# Redesigning a minibinder for CymR

Our target is CymR, a bacterial transcriptional regulator of the helix-turn-helix family. The site combines a helical face, where small hydrophobic residues lie among charged ones, with short strands joined by a glycine-rich loop.

The target sequence: MKLSVKVDYACRVLAQIARQHGTNELAHVESLARDEAVPANYLAQILSELRDGGLINSRRGKQGGYTLARSPDEITLYDIVKLVEGEIIELNAESKGQSARRVQQVWREVRTELENKLRSYTLDQLAARSADEMYYI

Our starting binder, with 64 residues and two helices at the interface: DIKEIIEELKDALKDLMWDFEDLMKERRKNKKDDDGEEDSILELLYNMLIRMIIEADELQEMLQ

Everything we say about structures and binding comes from computation, with nothing measured. Each variant is compared with its parent, the best design up to that point. Substitutions are always in the binder.

## Methionine in place of Tyr46, threonine in place of Asn47, arginine in place of Glu61

In the binder's second helix, Tyr46 and Asn47 rest on the target's Ala44, Tyr46 hydrogen-bonds to target Tyr66, and Glu61 grazes target Arg34. Against the parent, predicted binding is stronger, so we keep all three. Met46 hardly reaches Ala44, Thr47 settles on target Ala40 and Asn41, and Arg61 leans on Arg34 despite their like charges. Better packing may outweigh the lost hydrogen bond.

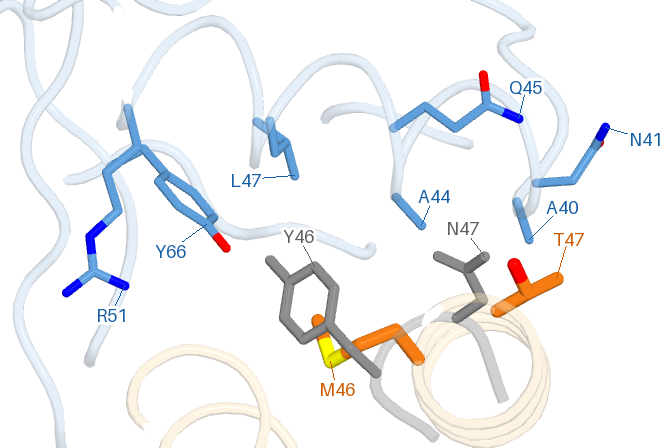
Thr47 and Met46 near target Ala40, Asn41, Ala44 and Tyr66, with old side chains gray, new ones orange and the target blue. Only one of the repeated predictions is pictured each time, with dashes for its possible hydrogen bonds; the text goes by what most predictions agree on, which may be fewer bonds.

## Proline in place of Glu21, tyrosine in place of Asp57

Glu21, in the first helix, pairs with target Arg51 and hydrogen-bonds to Ser58 and Tyr66, while Asp57 pairs with target Arg34. As a result of these substitutions, predicted affinity falls sharply. The binder shifts, Pro21 finds no lasting contact, and Tyr57 only rests on target Glu30. Two salt bridges are gone, and proline probably disturbs the helix.

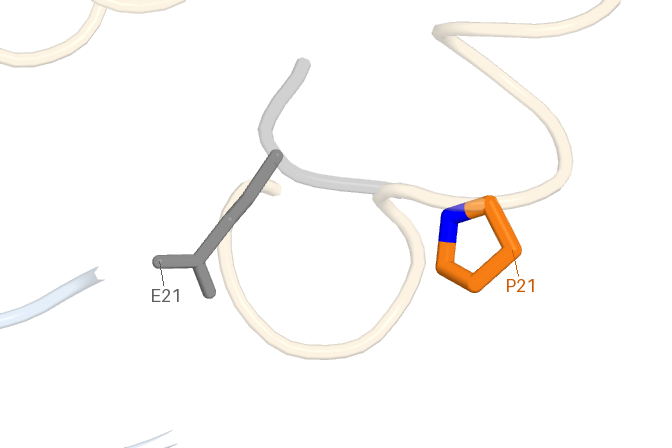
Proline in place of Glu21, with the old binder laid onto the new pose.

## Arginine in place of Lys14, phenylalanine in place of Trp18

Lys14 pairs with target Glu30, and Trp18 lies across the target's strands and loop. When these substitutions are introduced, the modelled complex is tighter, giving us a new parent. Arg14 keeps the salt bridge and adds target His28. Phe18 covers the same patch, while binder Glu7, Asp11 and Asp15 gain hydrogen bonds to the loop. Perhaps the smaller ring lets the loop sit closer.

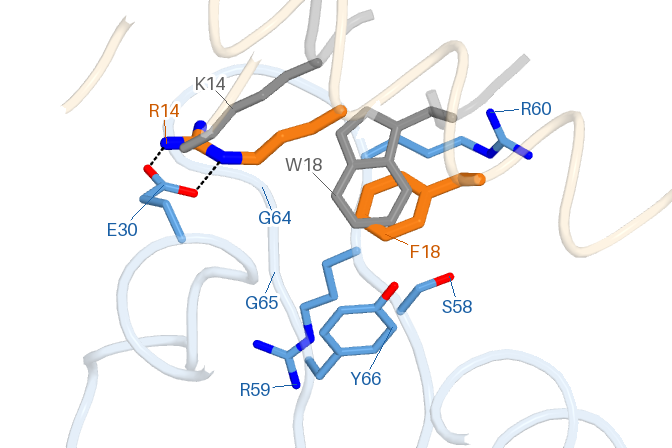
Phe18 and Arg14 with target Glu30, Ser58, Arg60 and Tyr66.

## Glutamine in place of Glu7, aspartate in place of Glu21

Glu7 hydrogen-bonds to target Gln63, and Glu21 touches target Ser48, Arg51 and Tyr66. This variant is predicted to bind about as well as the parent, which stays. Gln7 only brushes Gln63. Asp21 gives up Tyr66 but hydrogen-bonds to Ser48 and still pairs with Arg51, so either acid seems adequate.

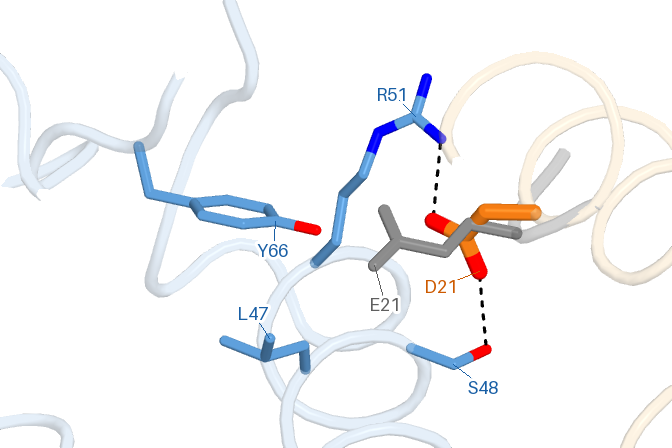
Aspartate in place of Glu21, beside target Ser48, Arg51 and Tyr66.

## Tryptophan in place of Phe18, asparagine in place of Lys25, histidine in place of Ile54

Phe18 covers the strands and loop, Lys25 touches target Asp52, and Ile54 sits on target Glu30 and Ala33. With these applied, binding is presumably much reduced. Trp18 hydrogen-bonds to target Arg60 and Tyr66, but binder Glu7, Asp11 and Asp15 lose bonds to the loop, while Asn25 and His54 make only glancing contact. Both a crowded loop and poorer packing could contribute.

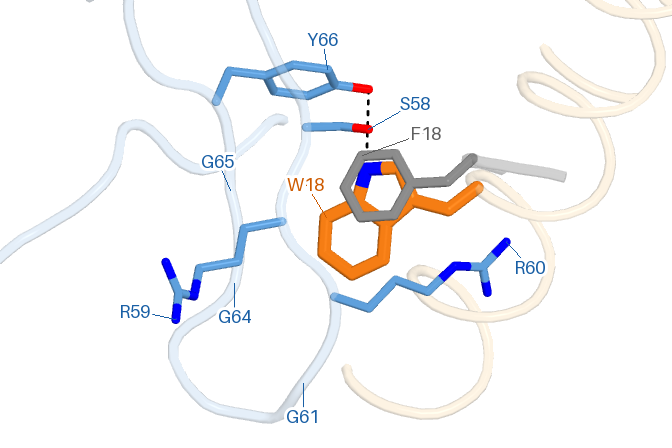
Tryptophan in place of Phe18, among target Ser58, Arg60, Gly64 and Tyr66.

## Phenylalanine in place of Met17, aspartate in place of Glu21, arginine in place of Leu23

Met17 touches target Val29 and Tyr66, Glu21 pairs with target Arg51, and Leu23 has no regular partner. Compared with the parent, predicted binding is stronger, and we carry all three forward. Phe17 lies on target Ala44, Asp21 holds Ser48 and Arg51, and Arg23 stays clear of the target. Since Asp21 appeared neutral earlier, the ring on alanine is a plausible cause, although no variant isolates it.

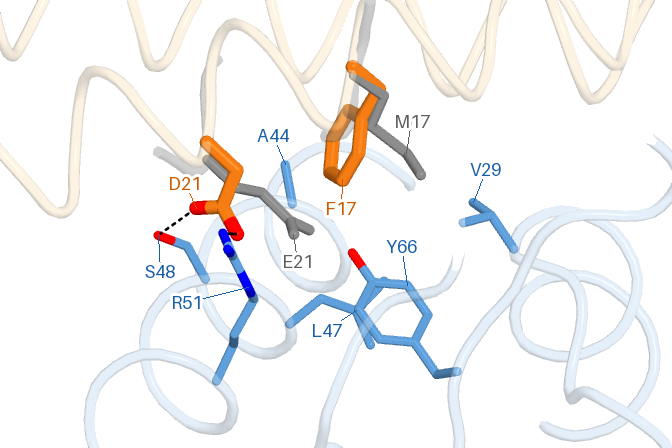
Asp21 and Phe17 near target Val29, Ala44, Ser48 and Arg51.

## Leucine in place of Asp21, tyrosine in place of Arg51, asparagine in place of Ile53

Asp21 holds the target's Ser48 and Arg51. The binder's own Arg51 touches target Ala40, and Ile53 touches target Glu30. As a result of these substitutions, predicted affinity drops steeply, and no reliable binding arrangement emerges. Leucine cannot form a salt bridge, which may matter, but we have no contacts to inspect.

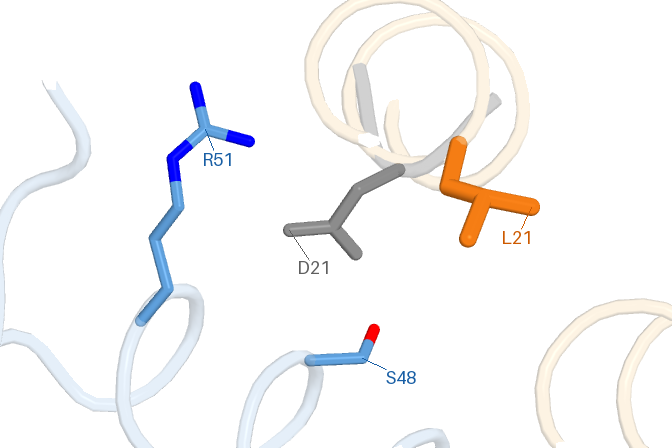
Leucine in place of Asp21, laid onto the parent's pose beside target Ser48 and Arg51.

## Glutamine in place of Glu7, valine in place of Ile54

Glu7 bonds to target Gln63, and Ile54 covers target Glu30 and Ala33. When this pair is introduced, the modelled complex is essentially no different, so the parent stays. Gln7 again loses the hydrogen bond, and the shorter Val54 keeps only Glu30. Both lost contacts look dispensable.

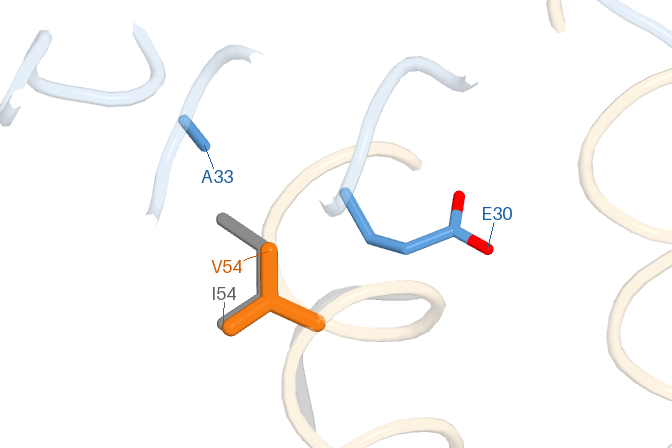
Valine in place of Ile54, near target Glu30 and Ala33.

## Glutamine in place of Lys25, proline in place of Glu37

Lys25 sits near the like-charged target Arg51, and Glu37 makes no persistent contact. This variant is expected to be about as effective as the parent, which we retain. Gln25 touches target Arg51 and Asp52 and bonds to the Ser48 backbone, while Pro37 stays off the interface. The contacts look better, yet no gain follows.

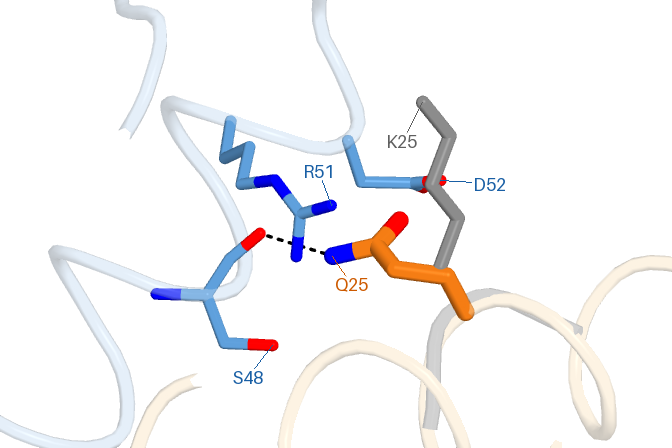
Glutamine in place of Lys25, with target Ser48, Arg51 and Asp52.

## Tyrosine in place of Phe18, glutamate in place of Asp19

Both old residues engage target Arg60, Phe18 by packing and a backbone hydrogen bond, Asp19 by a salt bridge. With these applied, binding is presumably reduced. Tyr18 adds a bond to the backbone of target Gly65 and Glu19 keeps the bridge, but binder Asp15 loses its backbone bond to Arg60. Larger side chains may nudge the loop away.

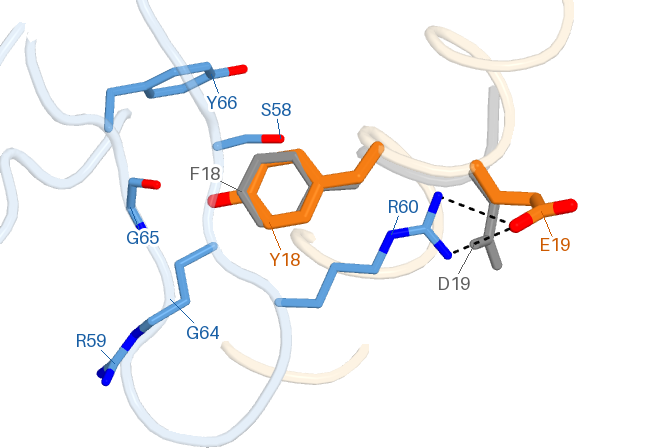
Tyr18 and Glu19 beside target Ser58, Arg60, Gly65 and Tyr66.

## Leucine in place of Phe18, arginine in place of Asp57

Phe18 spans target Ser58, Arg60, Gly65 and Tyr66, and Asp57 pairs with target Arg34. Against the parent, predicted binding is far weaker, with no dependable placement of the binder. Losing the flat ring or putting a positive charge beside Arg34 could each be responsible.

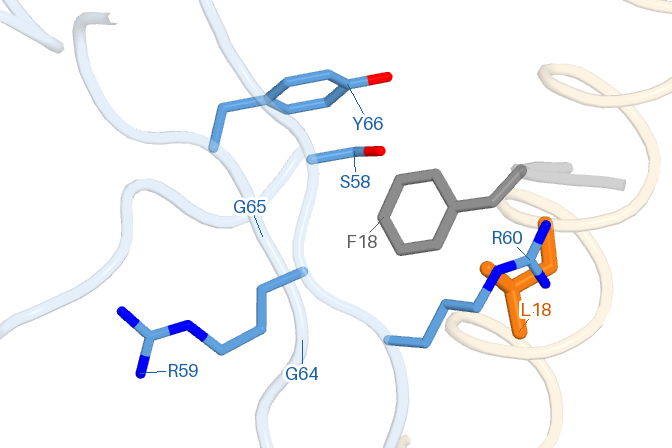
Leucine in place of Phe18, laid onto the parent's pose near target Ser58, Arg60 and Tyr66.

## Leucine in place of Lys10, leucine in place of Ile50

Lys10 pairs with target Glu30, and Ile50 nestles among target Val29, Ala40, Leu43 and Ala44. As a result of these substitutions, predicted affinity decreases greatly. Leu50 keeps the same neighbors, but Leu10 scarcely meets Glu30, and binder Arg28 loses its bridge to target Asp52. The missing charge pairs may explain this, as may leucine's different branching.

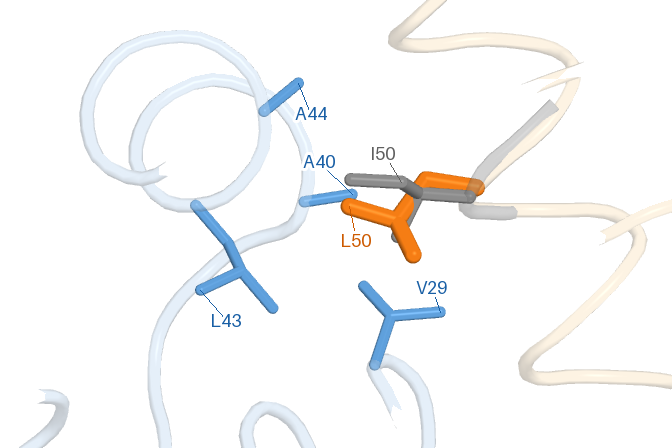
Leucine in place of Ile50, among target Val29, Ala40, Leu43 and Ala44.

## Histidine in place of Arg14, leucine in place of Lys25, phenylalanine in place of Arg61

Arg14 engages target His28 and Glu30, Lys25 lies near target Arg51, and Arg61 leans on target Arg34. When these are introduced, the modelled complex is much weaker. Leu25 rests on target Arg51 and Asp52, Phe61 loses contact, and His14 offers Glu30 only a hydrogen bond. Bonds to the loop also vanish, suggesting that the long, charged Arg14 helps seat the first helix.

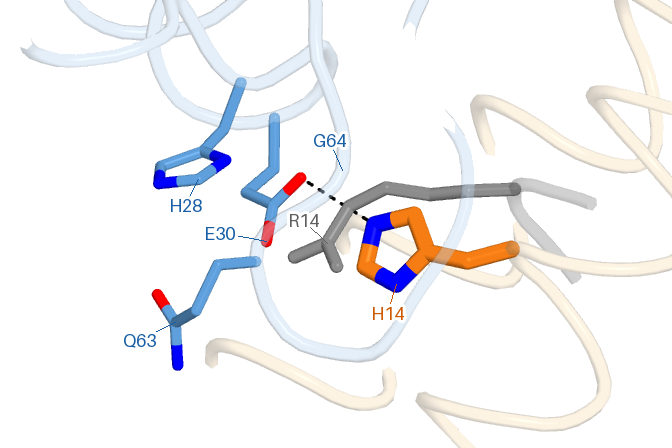
Histidine in place of Arg14, near target His28, Glu30 and Gln63.

## Alanine in place of Asp11, isoleucine in place of Asp19

Asp11 touches target Lys62 and bonds to the Gln63 backbone, while Asp19 pairs with target Arg60. This variant is predicted to be a weaker binder than the parent. Ala11 keeps only Lys62, Ile19 skims Arg60, and binder Asp15 and Phe18 lose their backbone bonds to that arginine. The loop seems to need polar partners.

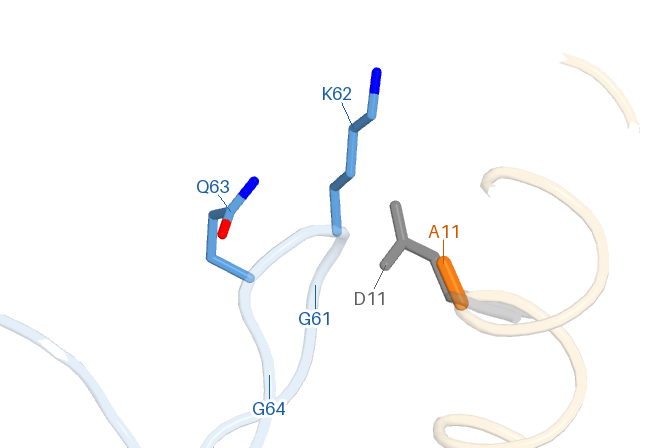
Alanine in place of Asp11, beside target Lys62 and Gln63.

## Tryptophan in place of Asp19, glutamate in place of Asp57, glutamate in place of Arg61

Asp19 pairs with target Arg60, while Asp57 and Arg61 both meet target Arg34. With these applied, binding is presumably reduced. Both glutamates form salt bridges to Arg34, but Trp19 hardly reaches Arg60, and binder Asp15 loses its bond there. The extra bridge apparently cannot offset a looser hold on the loop.

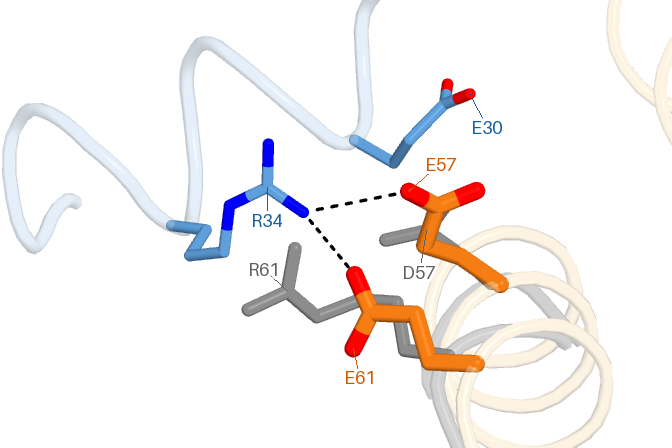
Glu57 and Glu61 with target Glu30 and Arg34.

## Glycine in place of Glu7, glutamate in place of Asp11, glycine in place of Asp19

These three acids hold the target's loop at Gln63, Lys62 and Arg60. Relative to the parent, predicted binding is weaker. Gly7 loses contact, Glu11 keeps only Lys62, Gly19 merely brushes Arg60, and binder Asp15 loses its loop bonds. The flexible glycines may also destabilize the helix.

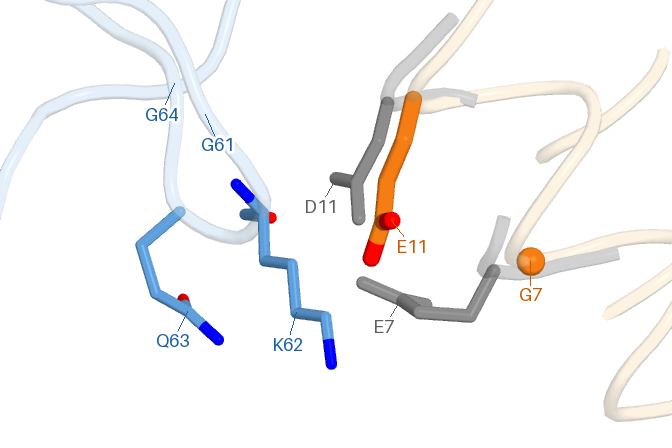
Glu11 and Gly7 near target Lys62 and Gln63.

## What CymR wants from a binder

Our best design carries Arg14, Phe17, Phe18, Asp21, Arg23, Met46, Thr47 and Arg61. Its interface is modelled with confidence, and it is predicted to bind far better than the starting design.

Its sequence: DIKEIIEELKDALRDLFFDFDDRMKERRKNKKDDDGEEDSILELLMTMLIRMIIEADELQRMLQ

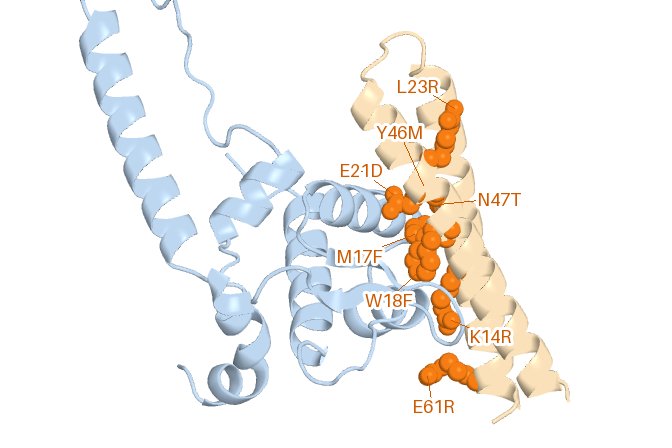
The final complex, with the target pale blue, the binder pale orange and side chains that differ from the start as orange spheres.

Most substitutions came in groups, so individual preferences remain inferences. On the binder's first helix, the predictions favor positive side chains at 10 and 14 for target Glu30, phenylalanine at 17 over target Ala44, and phenylalanine at 18 against the strands. They favor aspartates at 11, 15 and 19 along the loop, an acid at 21 for target Arg51, and Arg28 opposite target Asp52.

On the second helix, they favor threonine at 47, isoleucine at 50 in the hydrophobic patch, isoleucine or valine at 54, and aspartate at 57 facing target Arg34. Positions 7 and 25 appear to tolerate glutamine. What they suggest avoiding is proline or glycine along the first helix, any departure from Phe18 or Asp19, and hydrophobic residues where a salt bridge belongs.